Engineer: The target is a carrier domain-containing protein from Candidatus Chisholmbacteria: MNPADNQGNQLNQELKIKSILSDHLGIAVQDLTPNADLREDLNAEELEIADLLMKLEKELAIRISREDAKRIKTVGDILEYFQD

The starting minibinder is: SENLTIEELEEILAKLSRQIAMIRRRLAYNAEKYREAARIAEEEGGEEAEEALEKMARIIEMIEFLLEKLERLKRERERYERKLREKIEEEARQ

Co-folded model of the target and the binder:
Amino acid sequence: MNPADNQGNQLNQELKIKSILSDHLGIAVQDLTPNADLREDLNAEELEIADLLMKLEKELAIRISREDAKRIKTVGDILEYFQD
Amino acid sequence: SENLTIEELEEILAKLSRQIAMIRRRLAYNAEKYREAARIAEEEGGEEAEEALEKMARIIEMIEFLLEKLERLKRERERYERKLREKIEEEARQ
């Protein structure tokens, strides 16, 4: 397997995740940087974050436990969790 | 309880200002998305126009949510601005 093929799959998944974030939160993709804190930087409310995570579970067919959901703070945390 | 230093008050105000700026960026983005959807609804027919109208409704809900949040953040910033002015005046009387 060529490493470039693996990077291409991760990039496609990253773009898909960011598209879902952008549509759900009403935030431009360029503001969805890995360091962006969902609450502090993007002003997402707890209900918004919960709904977002449920949407991601459905769209990506990946479950997230309540314990893991509590550890998600940044856009980067979402990317790491859902790109597996 | 409410005996914040000038530095602590300035840090709170800086955070609130960043949050207000982000809400304004979100509002601008959603206004652009609304205009784009409106153009599609006007120019297209059938399914595409109906989807655009539904998107416009969702964007309006988001804009209303963001405006309410902006108002709350502005009121909180005004509260802390008042506290900072009072603290500065208090220390200046020495």

Analyst: Every structure and effect on binding here comes from a model, and nothing has been measured.

Engineer: Does the Q19K+F65R mutant retain less affinity than the starting design?

Analyst: No, it is predicted to hold more, and it becomes the working design. On the binder's first helix, Q19 only rests against the target's N43, whereas K19 also hydrogen-bonds to it and to the backbone of R39 and E40, and forms a salt bridge with E40. On the second helix, R65 gives up phenylalanine's packing against the target's E45 and E48, only grazing E48. Positive charge plausibly suits this acidic surface, though neither swap can take sole credit.

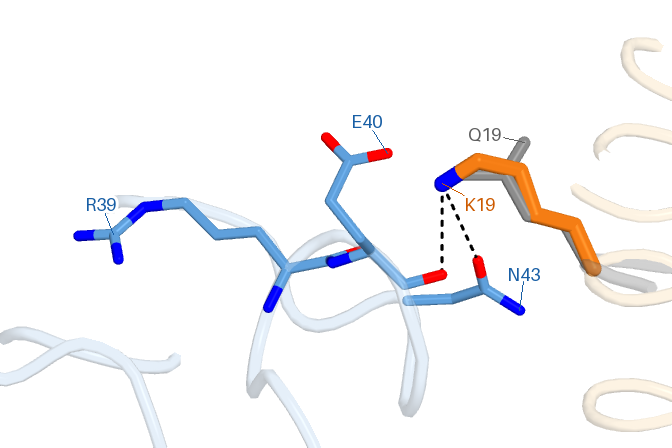
Q19K beside the target's R39, E40 and N43, with the old side chain gray, the new one orange and target residues blue. Throughout, dashed lines are the polar contacts of just the one model drawn; only those that persist from model to model count as bonds in the text.

Engineer: Would Y29S+R65K leave it binding any differently from the working design?

Analyst: Yes, far more weakly, by prediction. The binder's Y29, on the first helix, hydrogen-bonds to the target's S22 and covers its G26, I27 and A28 loop. Serine is probably too small to do that, but the mutant cannot be placed reliably, so the new contacts at both positions are unknown.

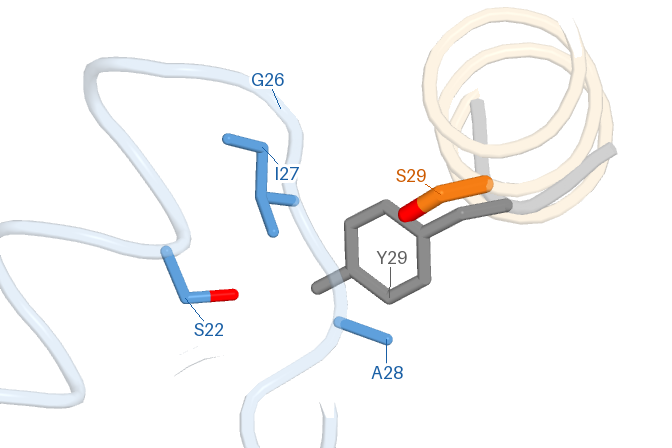
Y29S with the target's S22, G26, I27 and A28.

Engineer: Is R25F+Y29F a poorer binder?

Analyst: Yes, a much poorer one in the model. Phenylalanine cannot make the salt bridge from the binder's R25 to the target's D31, and at 29 it lacks the hydroxyl that reaches the target's S22. Again no trustworthy bound structure emerges, so I can't divide the blame.

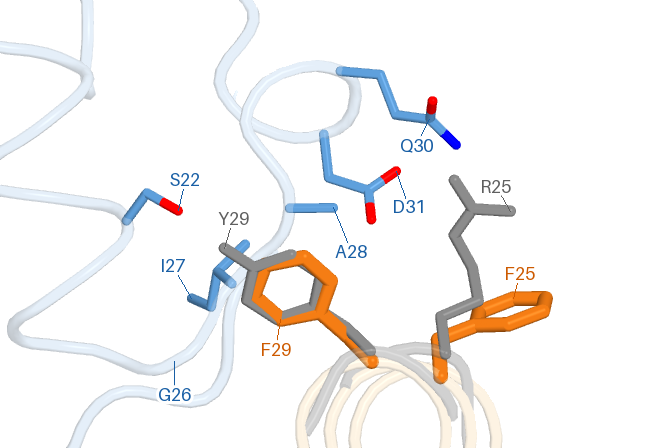
R25F and Y29F with the target's S22, G26 to A28, Q30 and D31.

Engineer: What does I23V+R25M do to recognition of the target?

Analyst: Predicted recognition suffers badly. V23 sits against the target's N43 as isoleucine does, but neutral M25 trades the D31 salt bridge for a glancing touch. The binder's M22 also leaves D31, and K19 loses its bonds to the R39 and E40 backbone, suggesting a wider loosening of the first helix.

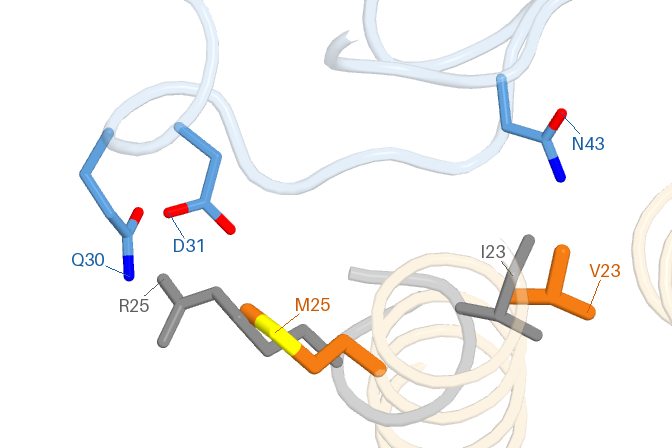
I23V and R25M with the target's Q30, D31 and N43.

Engineer: Should I worry about K15R+Y29L?

Analyst: Yes, binding is predicted to worsen sharply. R15, early in the first helix, keeps lysine's salt bridge to the target's E40. L29 still meets the G26 to A28 loop, but has neither a ring nor the S22 bond. The binder's K33 gains a salt bridge to the target's D23, while its K19 and N30 lose bonds to the E40 and G26 backbone, respectively.

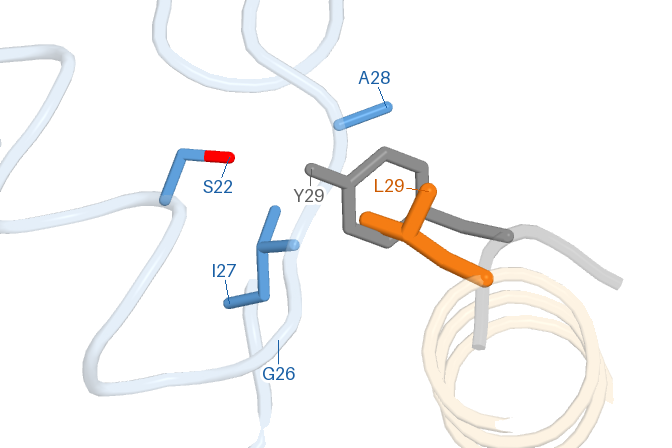
Y29L with the target's S22, G26, I27 and A28.

Engineer: Does it bind better with K19Y+M62Q?

Analyst: No, the prediction is worse. Y19 hydrogen-bonds to the target's E40 and leans on E40 and N43, but lacks lysine's salt bridge and its web of backbone bonds. On the second helix, Q62 replaces methionine's packing on the target's L25 with a bond to its backbone. Either loss could matter.

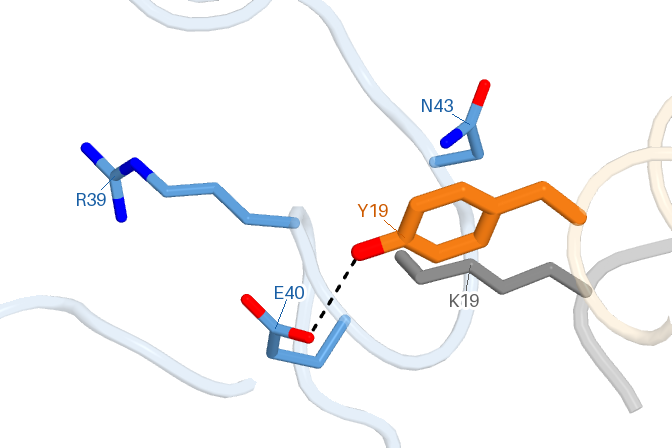
K19Y with the target's R39, E40 and N43.

Engineer: Does R25I alone retain less affinity?

Analyst: Yes, it is expected to retain less. Isoleucine hardly reaches the target's D31, so the salt bridge goes, along with the bond from the binder's K19 to the E40 backbone. This single swap suggests that position 25 needs its charge, consistent with the phenylalanine and methionine mutants.

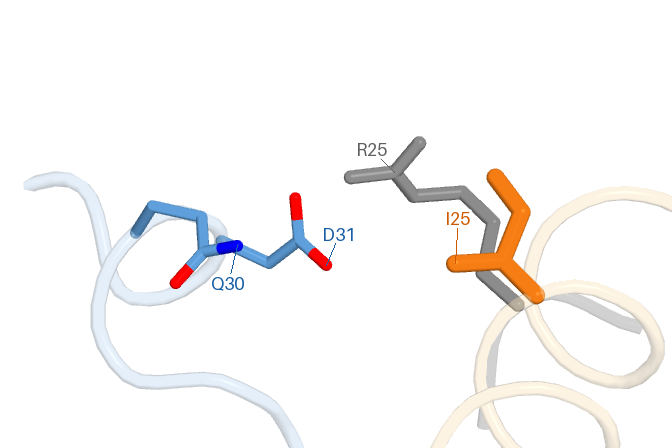
R25I with the target's Q30 and D31.

Engineer: Would K15Y+K69L change binding?

Analyst: Essentially not, in the model, so the working design stays. Y15 replaces a salt bridge to the target's E40 with a hydrogen bond and packing. L69, on the second helix, rests on the target's N43 but loses lysine's bond to that backbone and its E45 salt bridge. The binder's K19 also stops pairing with E40, while R65 starts pairing with the target's E48, so gains and losses may cancel.

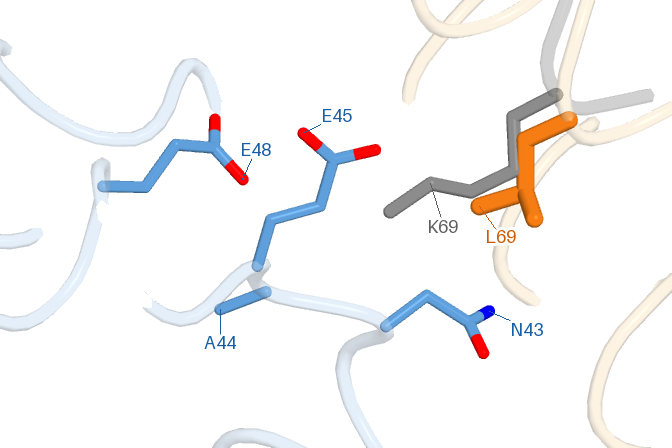
K69L with the target's N43, A44, E45 and E48.

Engineer: Is K15R+Y29F a poorer binder?

Analyst: No, it is a better predicted binder, and both swaps join the working design. R15 keeps the salt bridge to the target's E40, and F29 covers the G26 to A28 loop without the S22 bond. This mutant differs from K15R+Y29L only at 29, so phenylalanine clearly outdoes leucine, perhaps because a flat ring lies better on the loop. The contacts don't explain the gain over K15 and Y29.

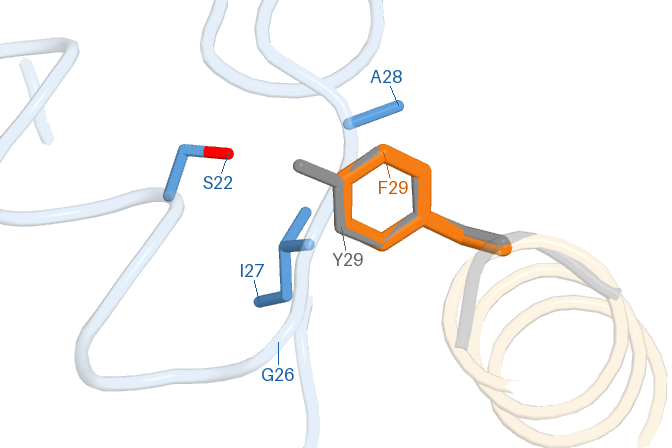
Y29F with the target's S22, G26, I27 and A28.

Engineer: How does M62F+L67K affect recognition?

Analyst: It is predicted to suffer. F62 extends methionine's contact with the target's L25 to H24 and G26, while position 67, on the same helix, has no lasting contact with the target before or after. The contacts leave the loss unexplained, though lysine might disturb the binder's own packing.

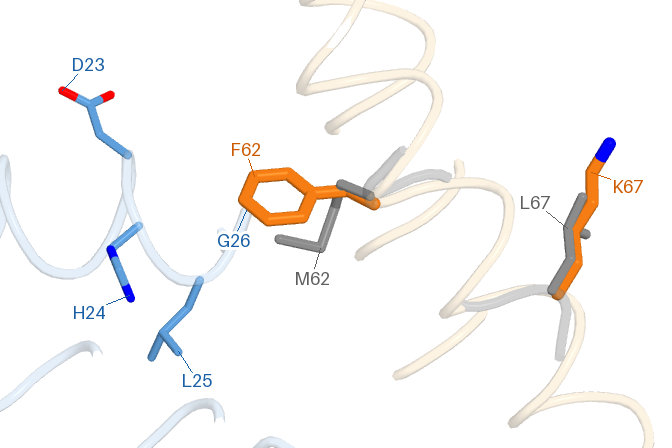
M62F and L67K with the target's D23, H24, L25 and G26.

Engineer: Should I worry about R26N?

Analyst: No, it should enhance binding, by prediction, and it enters the working design. On the first helix, R26 bonds to the target's L25 and L42 backbone, lies against I27 and pairs with E48, whereas N26 just brushes G26 and I27. The binder's K19 also loses its E40 salt bridge, and M22 leaves L42. In exchange, its K33 and R65 pair with the target's D23 and E48, and M62 reaches G26. Perhaps the smaller residue lets its neighbors settle in.

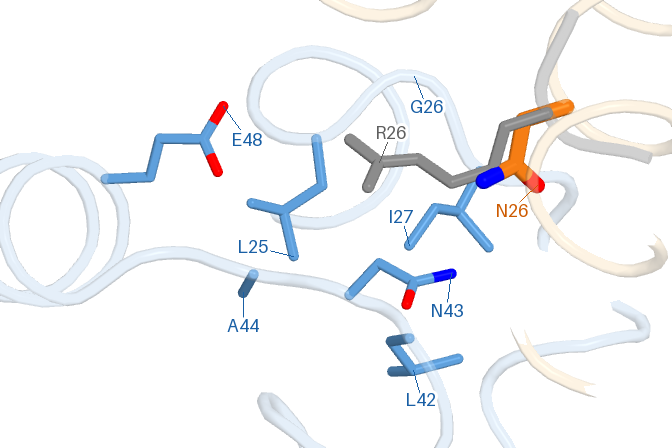
R26N with the target's L25 to I27, L42 to A44 and E48.

Engineer: Does it bind better with F29R?

Analyst: No, far worse in the model. Phenylalanine covers the target's G26, I27 and A28, but arginine keeps only A28. The binder also loses the K33 salt bridge to D23 and the K19 bond to the E40 backbone. A flexible, charged chain seems a poor substitute for a ring on this uncharged loop.

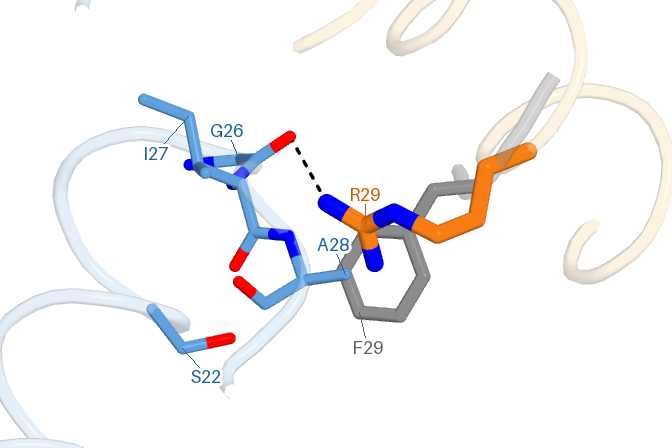
F29R with the target's S22, G26, I27 and A28.

Engineer: Does K19Q+M62Q retain less affinity?

Analyst: Yes, less is predicted. Q19 still contacts the target's E40 and N43, but makes fewer hydrogen bonds, losing the one to the R39 backbone. Q62 bonds to the target's H24 backbone and stays against G26, but leaves L25. Both mutants containing M62Q also replace K19, so the two effects remain entangled.

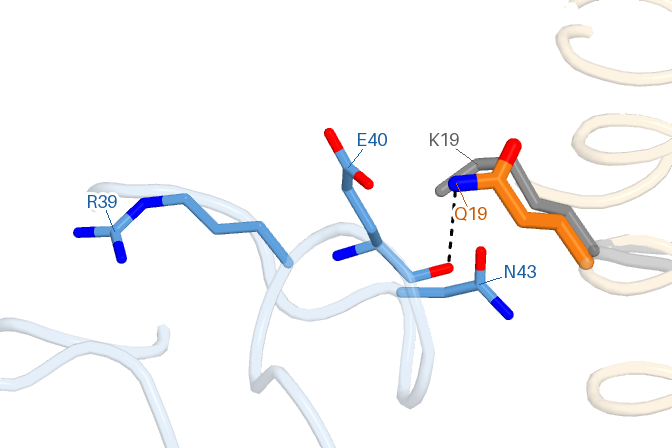
K19Q with the target's R39, E40 and N43.

Engineer: Would K33E+R72Y make it bind any differently?

Analyst: Yes, the modelled binding is much weaker. Reversing the charge at 33, on the first helix, breaks the salt bridge to the target's D23. On the second, Y72 loses arginine's bridge to the target's E45 and finds no stable partner. The binder shifts position, with E33 pairing with the target's K58 and R25 parting from D31. The original salt bridges may help hold it in register.

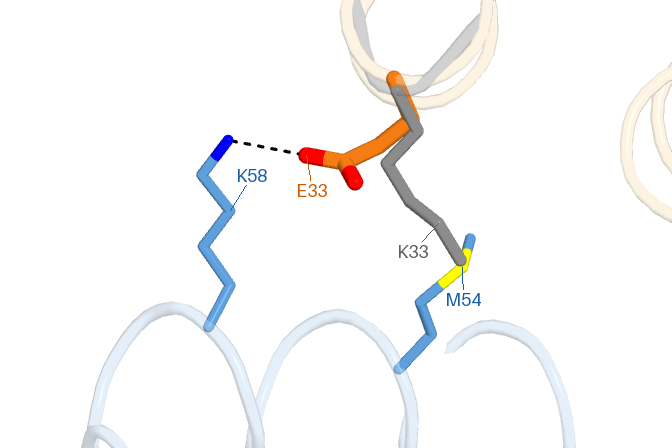
K33E with the target's M54 and K58, the old binder overlaid on the new pose.

Engineer: Is K69R+R72V a poorer binder?

Analyst: Yes, poorer by prediction. R69 keeps lysine's current contacts with the target's N43, E45 and E48 and adds a salt bridge to E45. V72 loses its own bridge to E45 and makes no consistent contact. Moving that pairing to 69 apparently doesn't compensate, though neither swap appears alone.

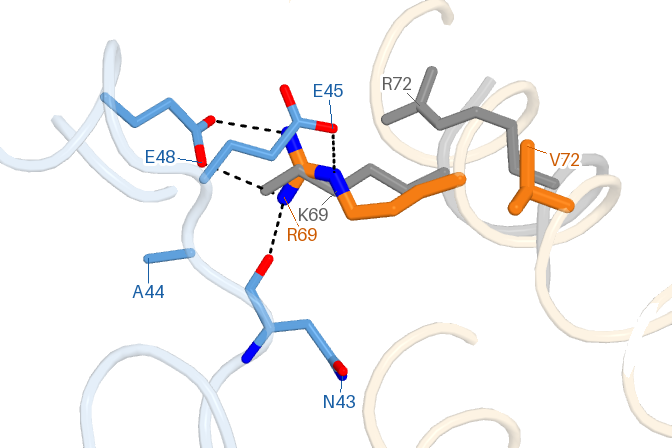
K69R and R72V with the target's N43, A44, E45 and E48.

Engineer: What happens to recognition with R15E+N26E?

Analyst: It is predicted to suffer greatly. E15 replaces a salt bridge with a like charge beside the target's E40, and E26 rests on I27, adding another acid near an acidic surface. The binder's K19 regains its E40 salt bridge but loses bonds to the R39 backbone and N43. Repulsion is a likely cause.

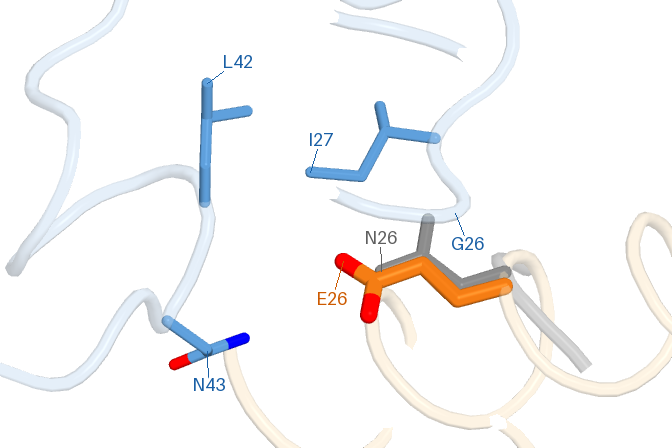
N26E with the target's G26, I27, L42 and N43.

Engineer: Which design is best overall?

Analyst: The one carrying K15R+Q19K+R26N+Y29F+F65R, which has a confidently modelled interface and is predicted to bind far better than the start: SENLTIEELEEILARLSRKIAMIRRNLAFNAEKYREAARIAEEEGGEEAEEALEKMARIIEMIERLLEKLERLKRERERYERKLREKIEEEARQ

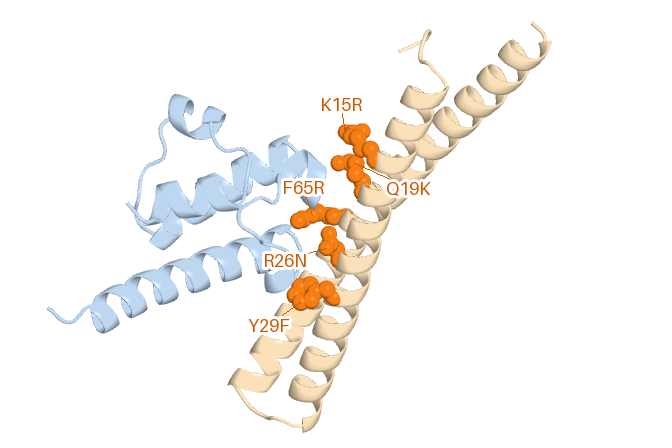
The final complex, with the target pale blue, the binder pale orange and side chains that differ from the start as orange spheres.

Engineer: So what does this target want from a binder?

Analyst: The predictions favor positive side chains facing its acids: the binder's R15 at E40, R25 at D31, K33 at D23, R65 and K69 at E48, and R72 at E45. Positions 15 and 69 seem flexible, since tyrosine and leucine together are tolerated there. The models also favor lysine at 19 for hydrogen bonds around the target's R39, E40 and N43, an aromatic ring at 29 over the G26 to A28 loop, and methionine at 62 against L25. At 26, small, neutral asparagine beats arginine despite touching less.

They disfavor hydrophobic replacements at 25 and nonaromatic ones at 29. On evidence from paired swaps only, they also disfavor acids at 15, 26 and 33, and giving up K19, M62 or R72.